# A nanobody meets a lipoyl domain, swap by swap

One lysine stands out on the lipoyl-binding domain of the Haemophilus influenzae dihydrolipoyllysine-residue acetyltransferase, a component of the pyruvate dehydrogenase complex. Set in an exposed turn, it is the residue that carries the lipoyl cofactor. This domain is our target, and the binder is a 123-residue nanobody.

Target sequence: IVEVNVPDIGGDEVNVTEIMVAVGDTITEEQSLITVEGDKASMEVPAPFGGVVKEILVKSGDKVSTGSLIMRFE

Starting nanobody: DVQLVESGGGLVQPGGSLRLSCAASGRSIDDYKVGWFRQAPGKEREFIGAIQWKYGIKYYALSEKGRFTISRDNSKNTLYLQMNSLRPEDTAVYYCAAEESFKNLDPDNYDYWGQGTLVTVSS

The two are predicted to dock like this:
């Protein structure tokens, strides 16, 4: 089980607008996992490594920032 | 210094597609956000989207309607812009740019710019 965190997106808190994957999906490195939205741009947060989604810890409407735990892979 | 060279521009019919490339060289771009802007005649330069190279975070302008997709080939240090369903309003010079920052989409904060590649969408 490996934790997946939001990478450095600056100092700001952003809102999750879309979850792009589901529990059980096989993910490849760089595959977009979630969309978040700040003041000036929509951002797609990529997988830092491949794996199978074990758990999704955020949902649309949640606030996240650098380092926030969003998923667990196996 | 980062050097950026755009290619792939040209004349395309409305409804068509075009893929632009931006090859980066000169130094590692891992600490850079590399992105696309465009400027139509008489208009201000407009942000389209960018990739933060180290982590692969994709940024899109809030006004983007999903017709444009950015991607990269990390092994070639090349950023791409896939443009679909092109309209005459998309006619502009498209620029690749790089900044050493994760925070800002303002053109004034981008340190390195390519020469631009012209895209003309016309019947």
């Amino acid at each position: 089980i490996v934790e997946v965190n939001v990478p450095d997106i600056g100092g700001d808190e952003v809102n999750v607008t879309e979850i792009m994957v589901a529990v059980g999906d096989t993910i490849t490195e760089e595959q977009s996992l979630i969309t978040v939205e700040g003041d000036k741009a929509s951002m797609e947060v990529p997988a830092p490594f491949g794996g199978v989604v074990k758990e999704i810890l955020v949902k649309s409407g949640d606030k996240v920032s650098t380092g926030s735990l969003i998923m667990r892979f196996e | 210094d980062v050097q950026l060279v755009e290619s792939g521009g040209g004349l395309v019919q409305p409804g068509g597609s075009l893929r632009l490339s931006c090859a980066a060289s000169g130094r590692s771009i891992d600490d850079y956000k590399v992105g696309w802007f465009r400027q139509a005649p008489g208009k201000e330069r407009e942000f389209i989207g960018a990739i933060q190279w180290k982590y692969g975070i994709k940024y899109y302008a809030l006004s983007e309607k999903g017709r444009f997709t950015i991607s990269r080939d990390n092994s070639k240090n090349t950023l791409y812009l896939q443009m679909n369903s092109l309209r005459p309003e998309d006619t502009a010079v498209y620029y690749c740019a790089a900044e050493e920052s994760f925070k800002n989409l303002d053109p004034d904060n981008y340190d390195y710019w390519g020469q631009g590649t012209l895209v003309t969408v016309s019947s």

Every structure and outcome here is a computed view of the interface, with nothing measured in a lab. Numbering runs sequentially along each chain and follows no antibody scheme.

The lysine is target K40, and it meets binder L62 in the framework and L105 in CDR3. Binder K58 and Y60 form backbone hydrogen bonds with the adjoining target strand, at E44 and S42, while CDR2 side chains cover target P7, D8, I9, A41 and M43. Each step applies one or more swaps to the template, meaning the best design so far.

## CDR2 and the strand edge

Step 1 combines K58S in CDR2 with F102L and N104S in CDR3. K58 holds the backbone bond to target E44, F102 grazes target D8, and N104 has no lasting contact. Under this variant, interaction is predicted to be strongly disfavoured. The nanobody can no longer be placed reliably, and the blame cannot be divided among the swaps.

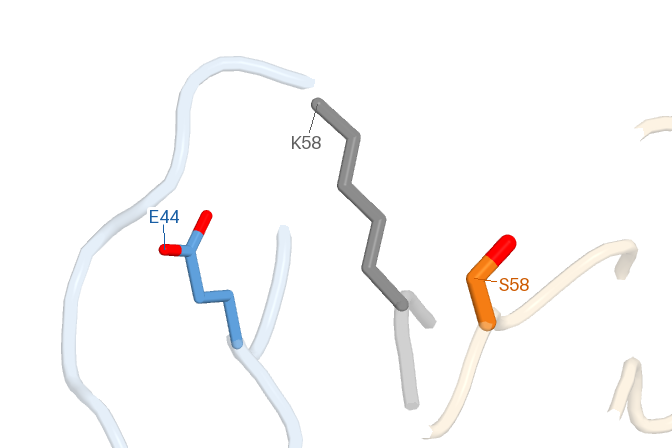
K58S is shown near target E44, with the old side chain in gray, the new one in orange and the target in blue. Here and below, any dashes link polar atoms that lie close in one sampled model; some don't hold up in repeat predictions, and the text doesn't count them.

Step 2 makes Y55R, G56N and L105K. Y55 rests against target P7 and D8, G56 skims P46, and L105 lies against K40 and A41. Following these swaps, the complex shows impaired predicted binding. K105 gains a salt bridge to target D12, N56 reaches E30, and binder I57 and F102 add contacts, but R55 only brushes the surface. The lost packing may outweigh those gains.

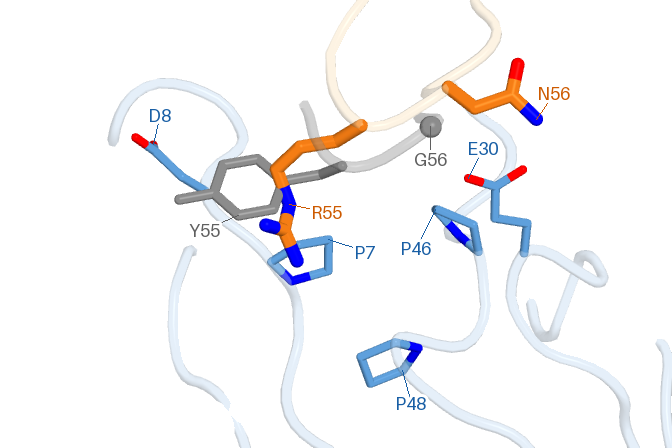
Y55R and G56N appear beside target P7, D8, E30, P46 and P48.

Step 3 joins Y55F to K58S and F102L, altering the residues that cover target P7 and D8, bond to E44 and graze D8, respectively. Where these swaps are made, predicted affinity falls steeply, and no dependable binding arrangement emerges. Step 1 shares both K58S and F102L, so either could be involved.

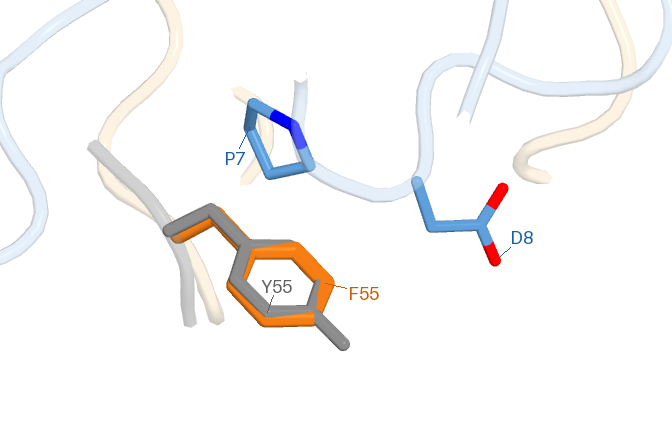
Y55F is shown with target P7 and D8.

Step 4 tries Y55L, F102L and N104G. Of the old residues, only Y55 makes firm contact, with target P7 and D8. The computed verdict is essentially unchanged binding, and the template stays. L55 and L102 touch the target lightly, and binder Y59 loses target A41. F102L is tolerated here, which shifts suspicion toward K58S.

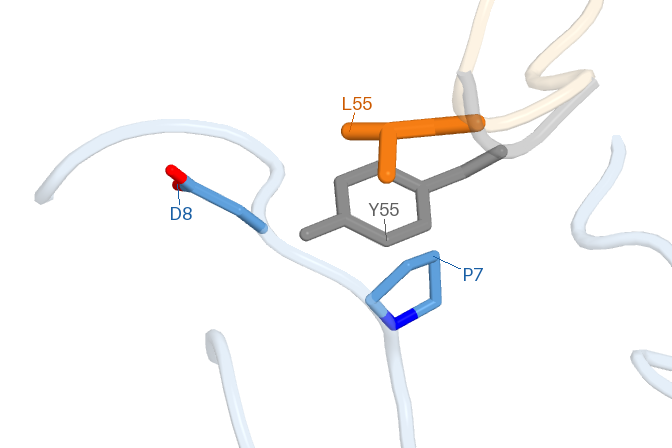
Y55L is shown beside target P7 and D8.

Step 5 makes Y55V, K58L and Y59L, all in CDR2. The old residues meet target P7 and D8, then E44, then A41 and M43. Against the template, predicted binding is worse. The backbone bond survives, but V55 keeps only P7, L59 keeps only M43, and binder L105 loses target K40. Thinner packing is a plausible cause, as is removing the binder's lysine.

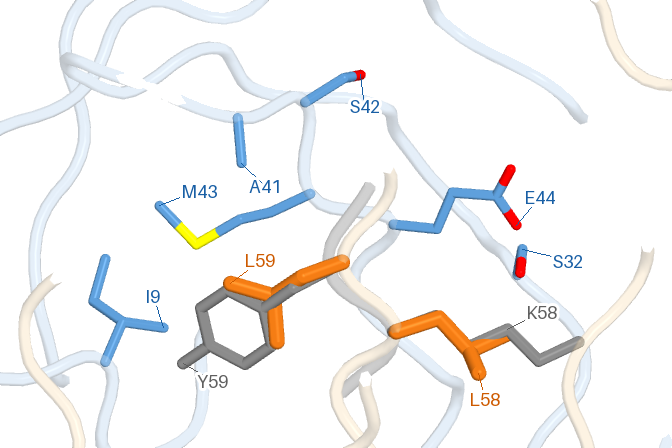
K58L and Y59L appear with target residues including A41, S42, M43 and E44.

## Around target P7, I9 and M43

Step 6 is I57R alone. This CDR2 isoleucine nestles among target P7, I9 and M43. Under I57R, interaction is expected to be heavily disfavoured, and no trustworthy complex forms in the model. All those neighbours are nonpolar, so arginine probably brings too much length and a charge with no partner to offset its burial.

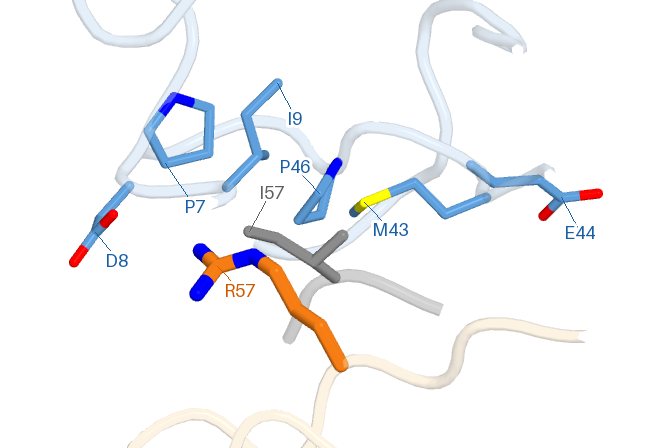
I57R is shown among target residues including P7, I9 and M43.

Step 7 isolates Y55L, replacing the ring that lies against target P7 and D8. Following this swap, the complex shows improved predicted binding, and L55 enters the template. The leucine retains only D8, so the contacts do not explain the gain. A smaller, more flexible side chain may simply fit this edge more easily.

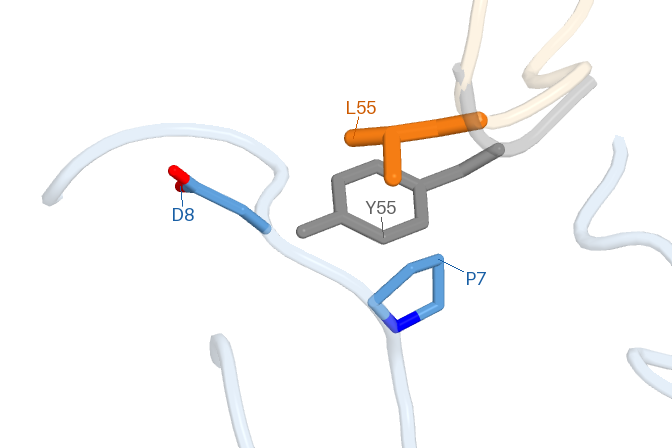
Y55L appears next to target P7 and D8.

Step 8 makes Y59I, where the tyrosine covers target A41 and M43. With this swap, modelled affinity is roughly preserved, and the template keeps Y59. Isoleucine holds M43 and gives up A41, which suggests that nonpolar contact with the methionine is the more useful part of this position's job.

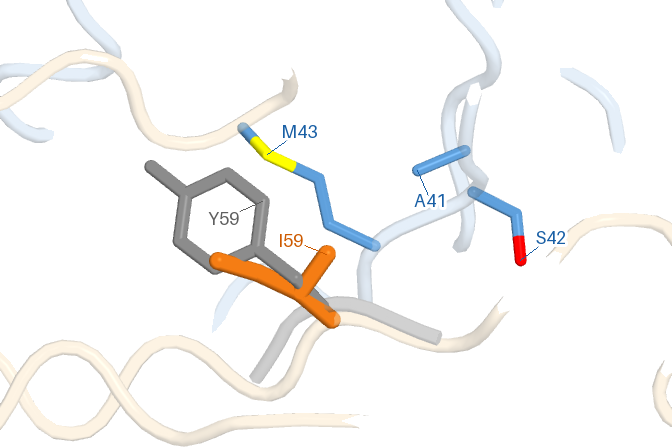
Y59I is shown alongside target A41, S42 and M43.

Step 9 brings I57V, F102L and N109D. In the current template, I57 touches target P7 and M43, F102 skims D8 and G10, and N109 in CDR3 has no stable contact. The predicted verdict is improved binding, and all three swaps carry forward. V57 reaches I9 as well as P7 and M43, while L102 settles against D8. Smaller side chains may let the surfaces seat better, though no single swap can claim the gain.

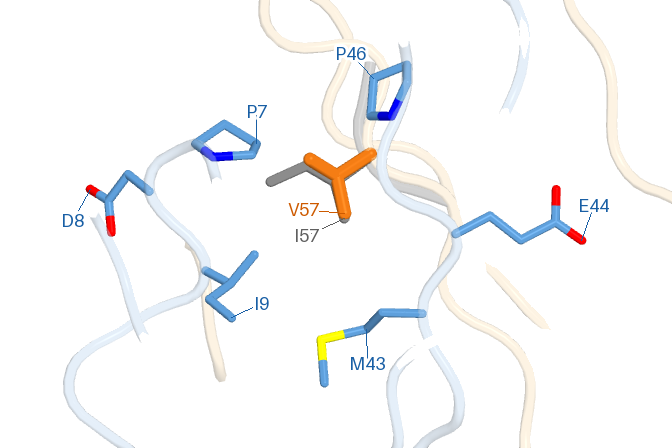
I57V appears among target residues including P7, I9 and M43.

## CDR3 and the neighbouring CDR2 contacts

Step 10 combines K58F, L102I and L105F. K58 bonds to target E44, L102 contacts D8, and L105 meets K40 and A41. Compared with the template, predicted binding is far worse. The backbone bond persists and I102 adds target I9, but F105 loses K40, and binder V57 parts from P7 and I9. The new aromatic rings may nudge the nanobody out of position.

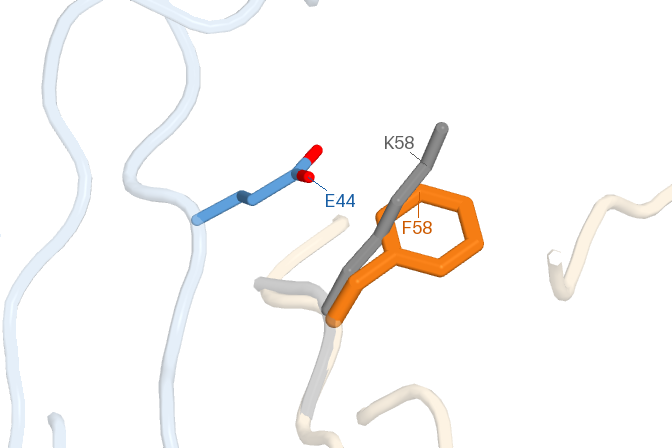
K58F is shown next to target E44.

Step 11 makes K33A in CDR1, with L102F and K103R in CDR3. K33 has no regular partner, L102 touches target D8, and K103 lies against G10. The short version of the prediction is likely worse binding. F102 and R103 both reach target I9, the arginine through a hydrogen bond to its backbone, and binder K65 gains a salt bridge to E37. However, binder Y60 loses its packing against target E44, which may matter more.

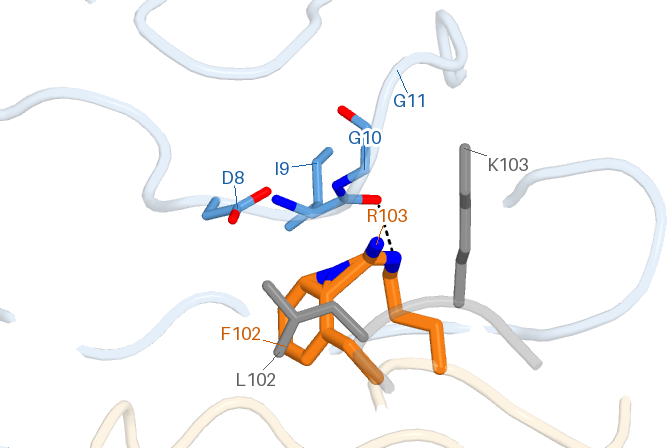
K103R and L102F appear with target D8, I9, G10 and G11.

Step 12 is K58T alone, at the residue whose backbone pairs with target E44. Under K58T, interaction is predicted to be sharply disfavoured. The hydrogen bond remains, so the contacts leave the drop unexplained. Lysine's positive charge may help near this acidic surface even without a fixed salt bridge.

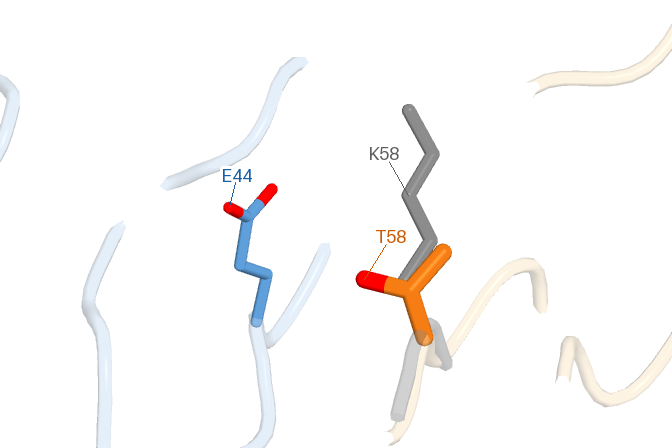
K58T is shown beside target E44.

Step 13 makes L55F, K58P and L105F, changing residues that meet target D8, E44, and K40 with A41, respectively. Following these swaps, the complex shows severely impaired predicted binding, and the nanobody's placement becomes uncertain. Proline lacks an amide hydrogen and restricts the backbone, so it could disrupt strand pairing, although the phenylalanines may contribute.

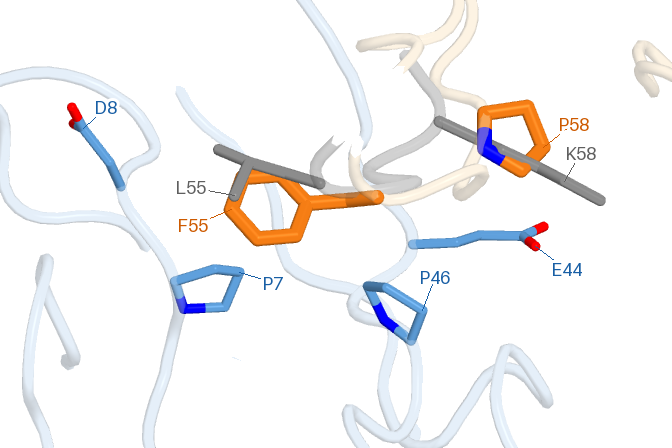
L55F and K58P are shown near target P7, D8, E44 and P46, with the variant laid onto the earlier design's pose.

Step 14 tries V57L, where valine contacts target P7, I9 and M43. Where this swap is made, computed affinity drops. Leucine trades P7 for target V45, and binder L105 loses target K40. One extra carbon seems enough to shift the fit elsewhere in the interface.

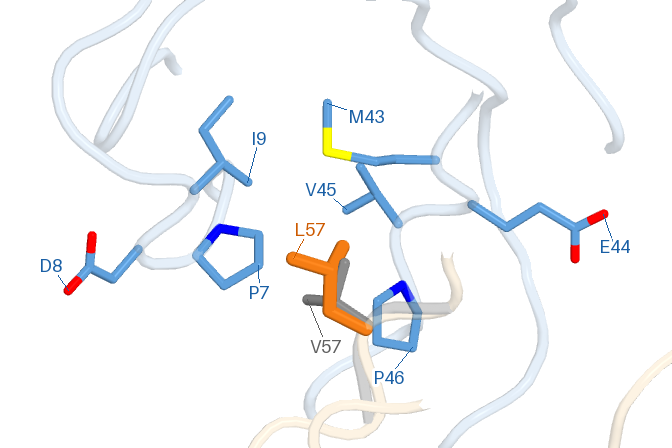
V57L appears among target residues including P7, I9, M43 and V45.

Step 15 makes K58H, again at the backbone link to target E44. The modelled verdict is greatly reduced binding, even though that link holds and binder K65 gains a salt bridge to target E37. Histidine is mostly uncharged at neutral pH, so this fits the idea that lysine's charge, or its long flexible shape, matters.

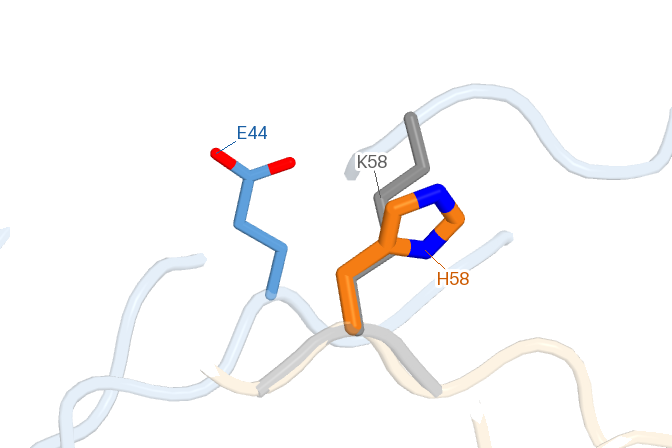
K58H is shown with target E44.

Step 16 is V57R, replacing the valine that sits among target P7, I9 and M43. Set against the template, predicted binding is much worse, with no reliable docked arrangement. As in step 6, a long charged side chain appears to be a poor match for this nonpolar patch.

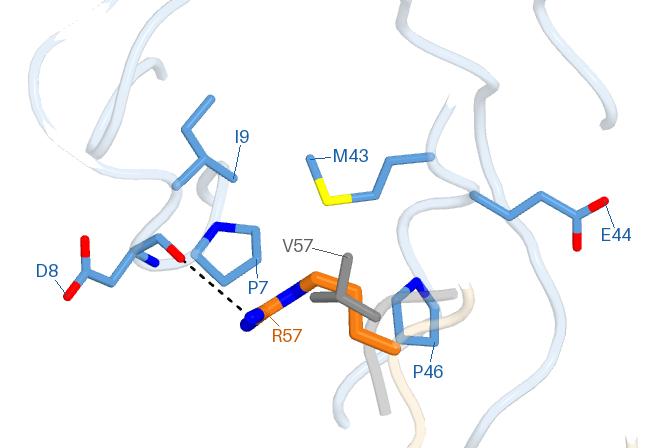
V57R appears with target residues including P7, I9 and M43.

## The flanks at target P46 and K40

Step 17 combines G56L, Y59F and K103T. G56 in CDR2 brushes target E44 and P46, Y59 covers A41 and M43, and K103 meets G10. In short, binding is expected to be worse. L56 gains firm contact with target E30 and P46, but F59 loses A41 and T103 scarcely reaches G10. Leucine's bulk or the loss of another positive charge could be responsible.

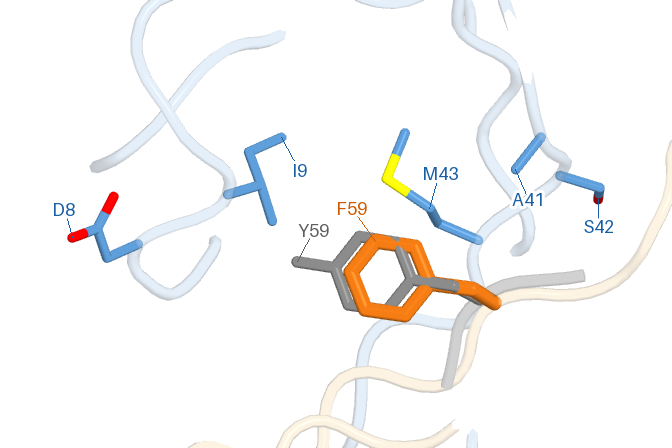
Y59F is shown with target D8, I9, A41, S42 and M43.

Step 18 makes G56A, N104G and L105I. G56 lightly touches target E44 and P46, N104 has no steady partner, and L105 meets K40 and A41. Under this variant, interaction is predicted to be favoured, and all three swaps join the template. A56 rests against target E30 and P46, I105 keeps K40, and binder K103 gains a salt bridge to D12. The added methyl may fill a small gap while glycine lets CDR3 adjust, but their effects cannot be separated.

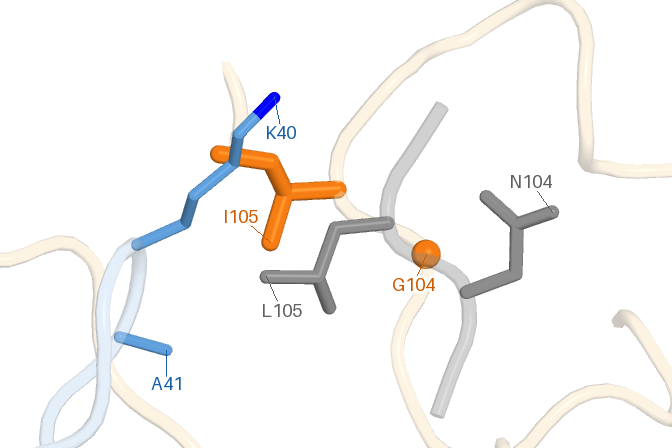
L105I and N104G appear beside target K40 and A41.

Step 19 tries A56L, Y59V and L102Y. A56 contacts target E30 and P46, Y59 touches M43, and L102 now only skims D8, I9 and G10. Following these swaps, the complex shows greatly impaired predicted binding. L56 and V59 keep the same partners, while Y102 finds no lasting contact. Those modest changes hardly explain the size of the loss, though crowding by L56 would also fit step 17.

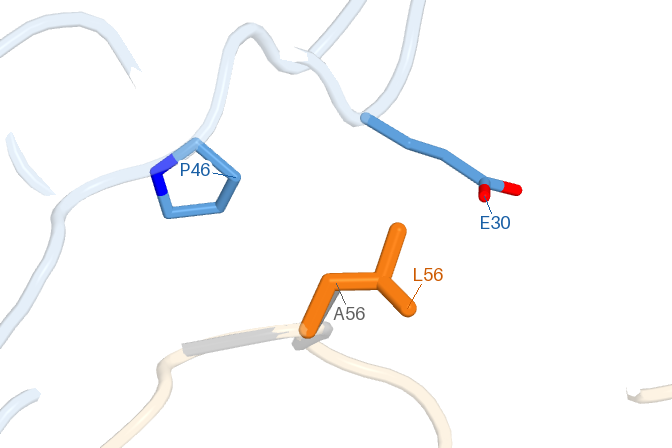
A56L is shown next to target E30 and P46.

## The whole interface

The best design is the template from step 18, carrying Y55L, G56A, I57V, F102L, N104G, L105I and N109D. It is predicted to bind far better than the starting nanobody, and its interface is modelled with confidence.

Final sequence: DVQLVESGGGLVQPGGSLRLSCAASGRSIDDYKVGWFRQAPGKEREFIGAIQWKLAVKYYALSEKGRFTISRDNSKNTLYLQMNSLRPEDTAVYYCAAEESLKGIDPDDYDYWGQGTLVTVSS

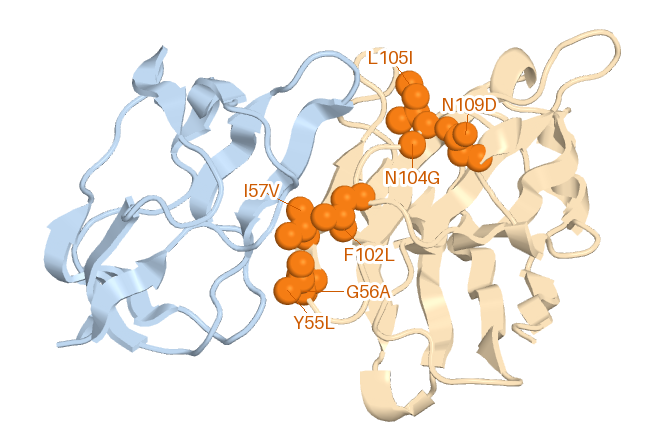
The whole final complex shows the target in pale blue and the binder in pale orange, with side chains that differ from the start as orange spheres.

The predictions favour a binder that pairs with the target's strand, through the backbones of K58 and Y60 at target E44 and S42. They also favour lysine itself at 58: every variant replacing it fares worse, even when the backbone bond survives. Framework L62 against target E37, K40, A41 and S42, and R72 in a salt bridge with target E30, support the interface, though they and Y60 are never varied.

Around that core, the predictions prefer modest nonpolar side chains. Leucine at 55, against target D8, is the only gain shown by a lone swap. The best combination also puts alanine at 56 by target E30 and P46, valine at 57 by P7 and I9, and tyrosine at 59 over M43, where isoleucine is tolerated. In CDR3, it sets I105 against target K40 and pairs K103 with target D12.

The clearest things to avoid are replacing K58 and putting arginine or leucine at 57. Leucine at 56 and phenylalanine at 105 are also suspect, though both appear only alongside other swaps. Added salt bridges do not guarantee a gain: the predictions favour a close nonpolar fit, with the binder's lysines kept near the target's acidic residues.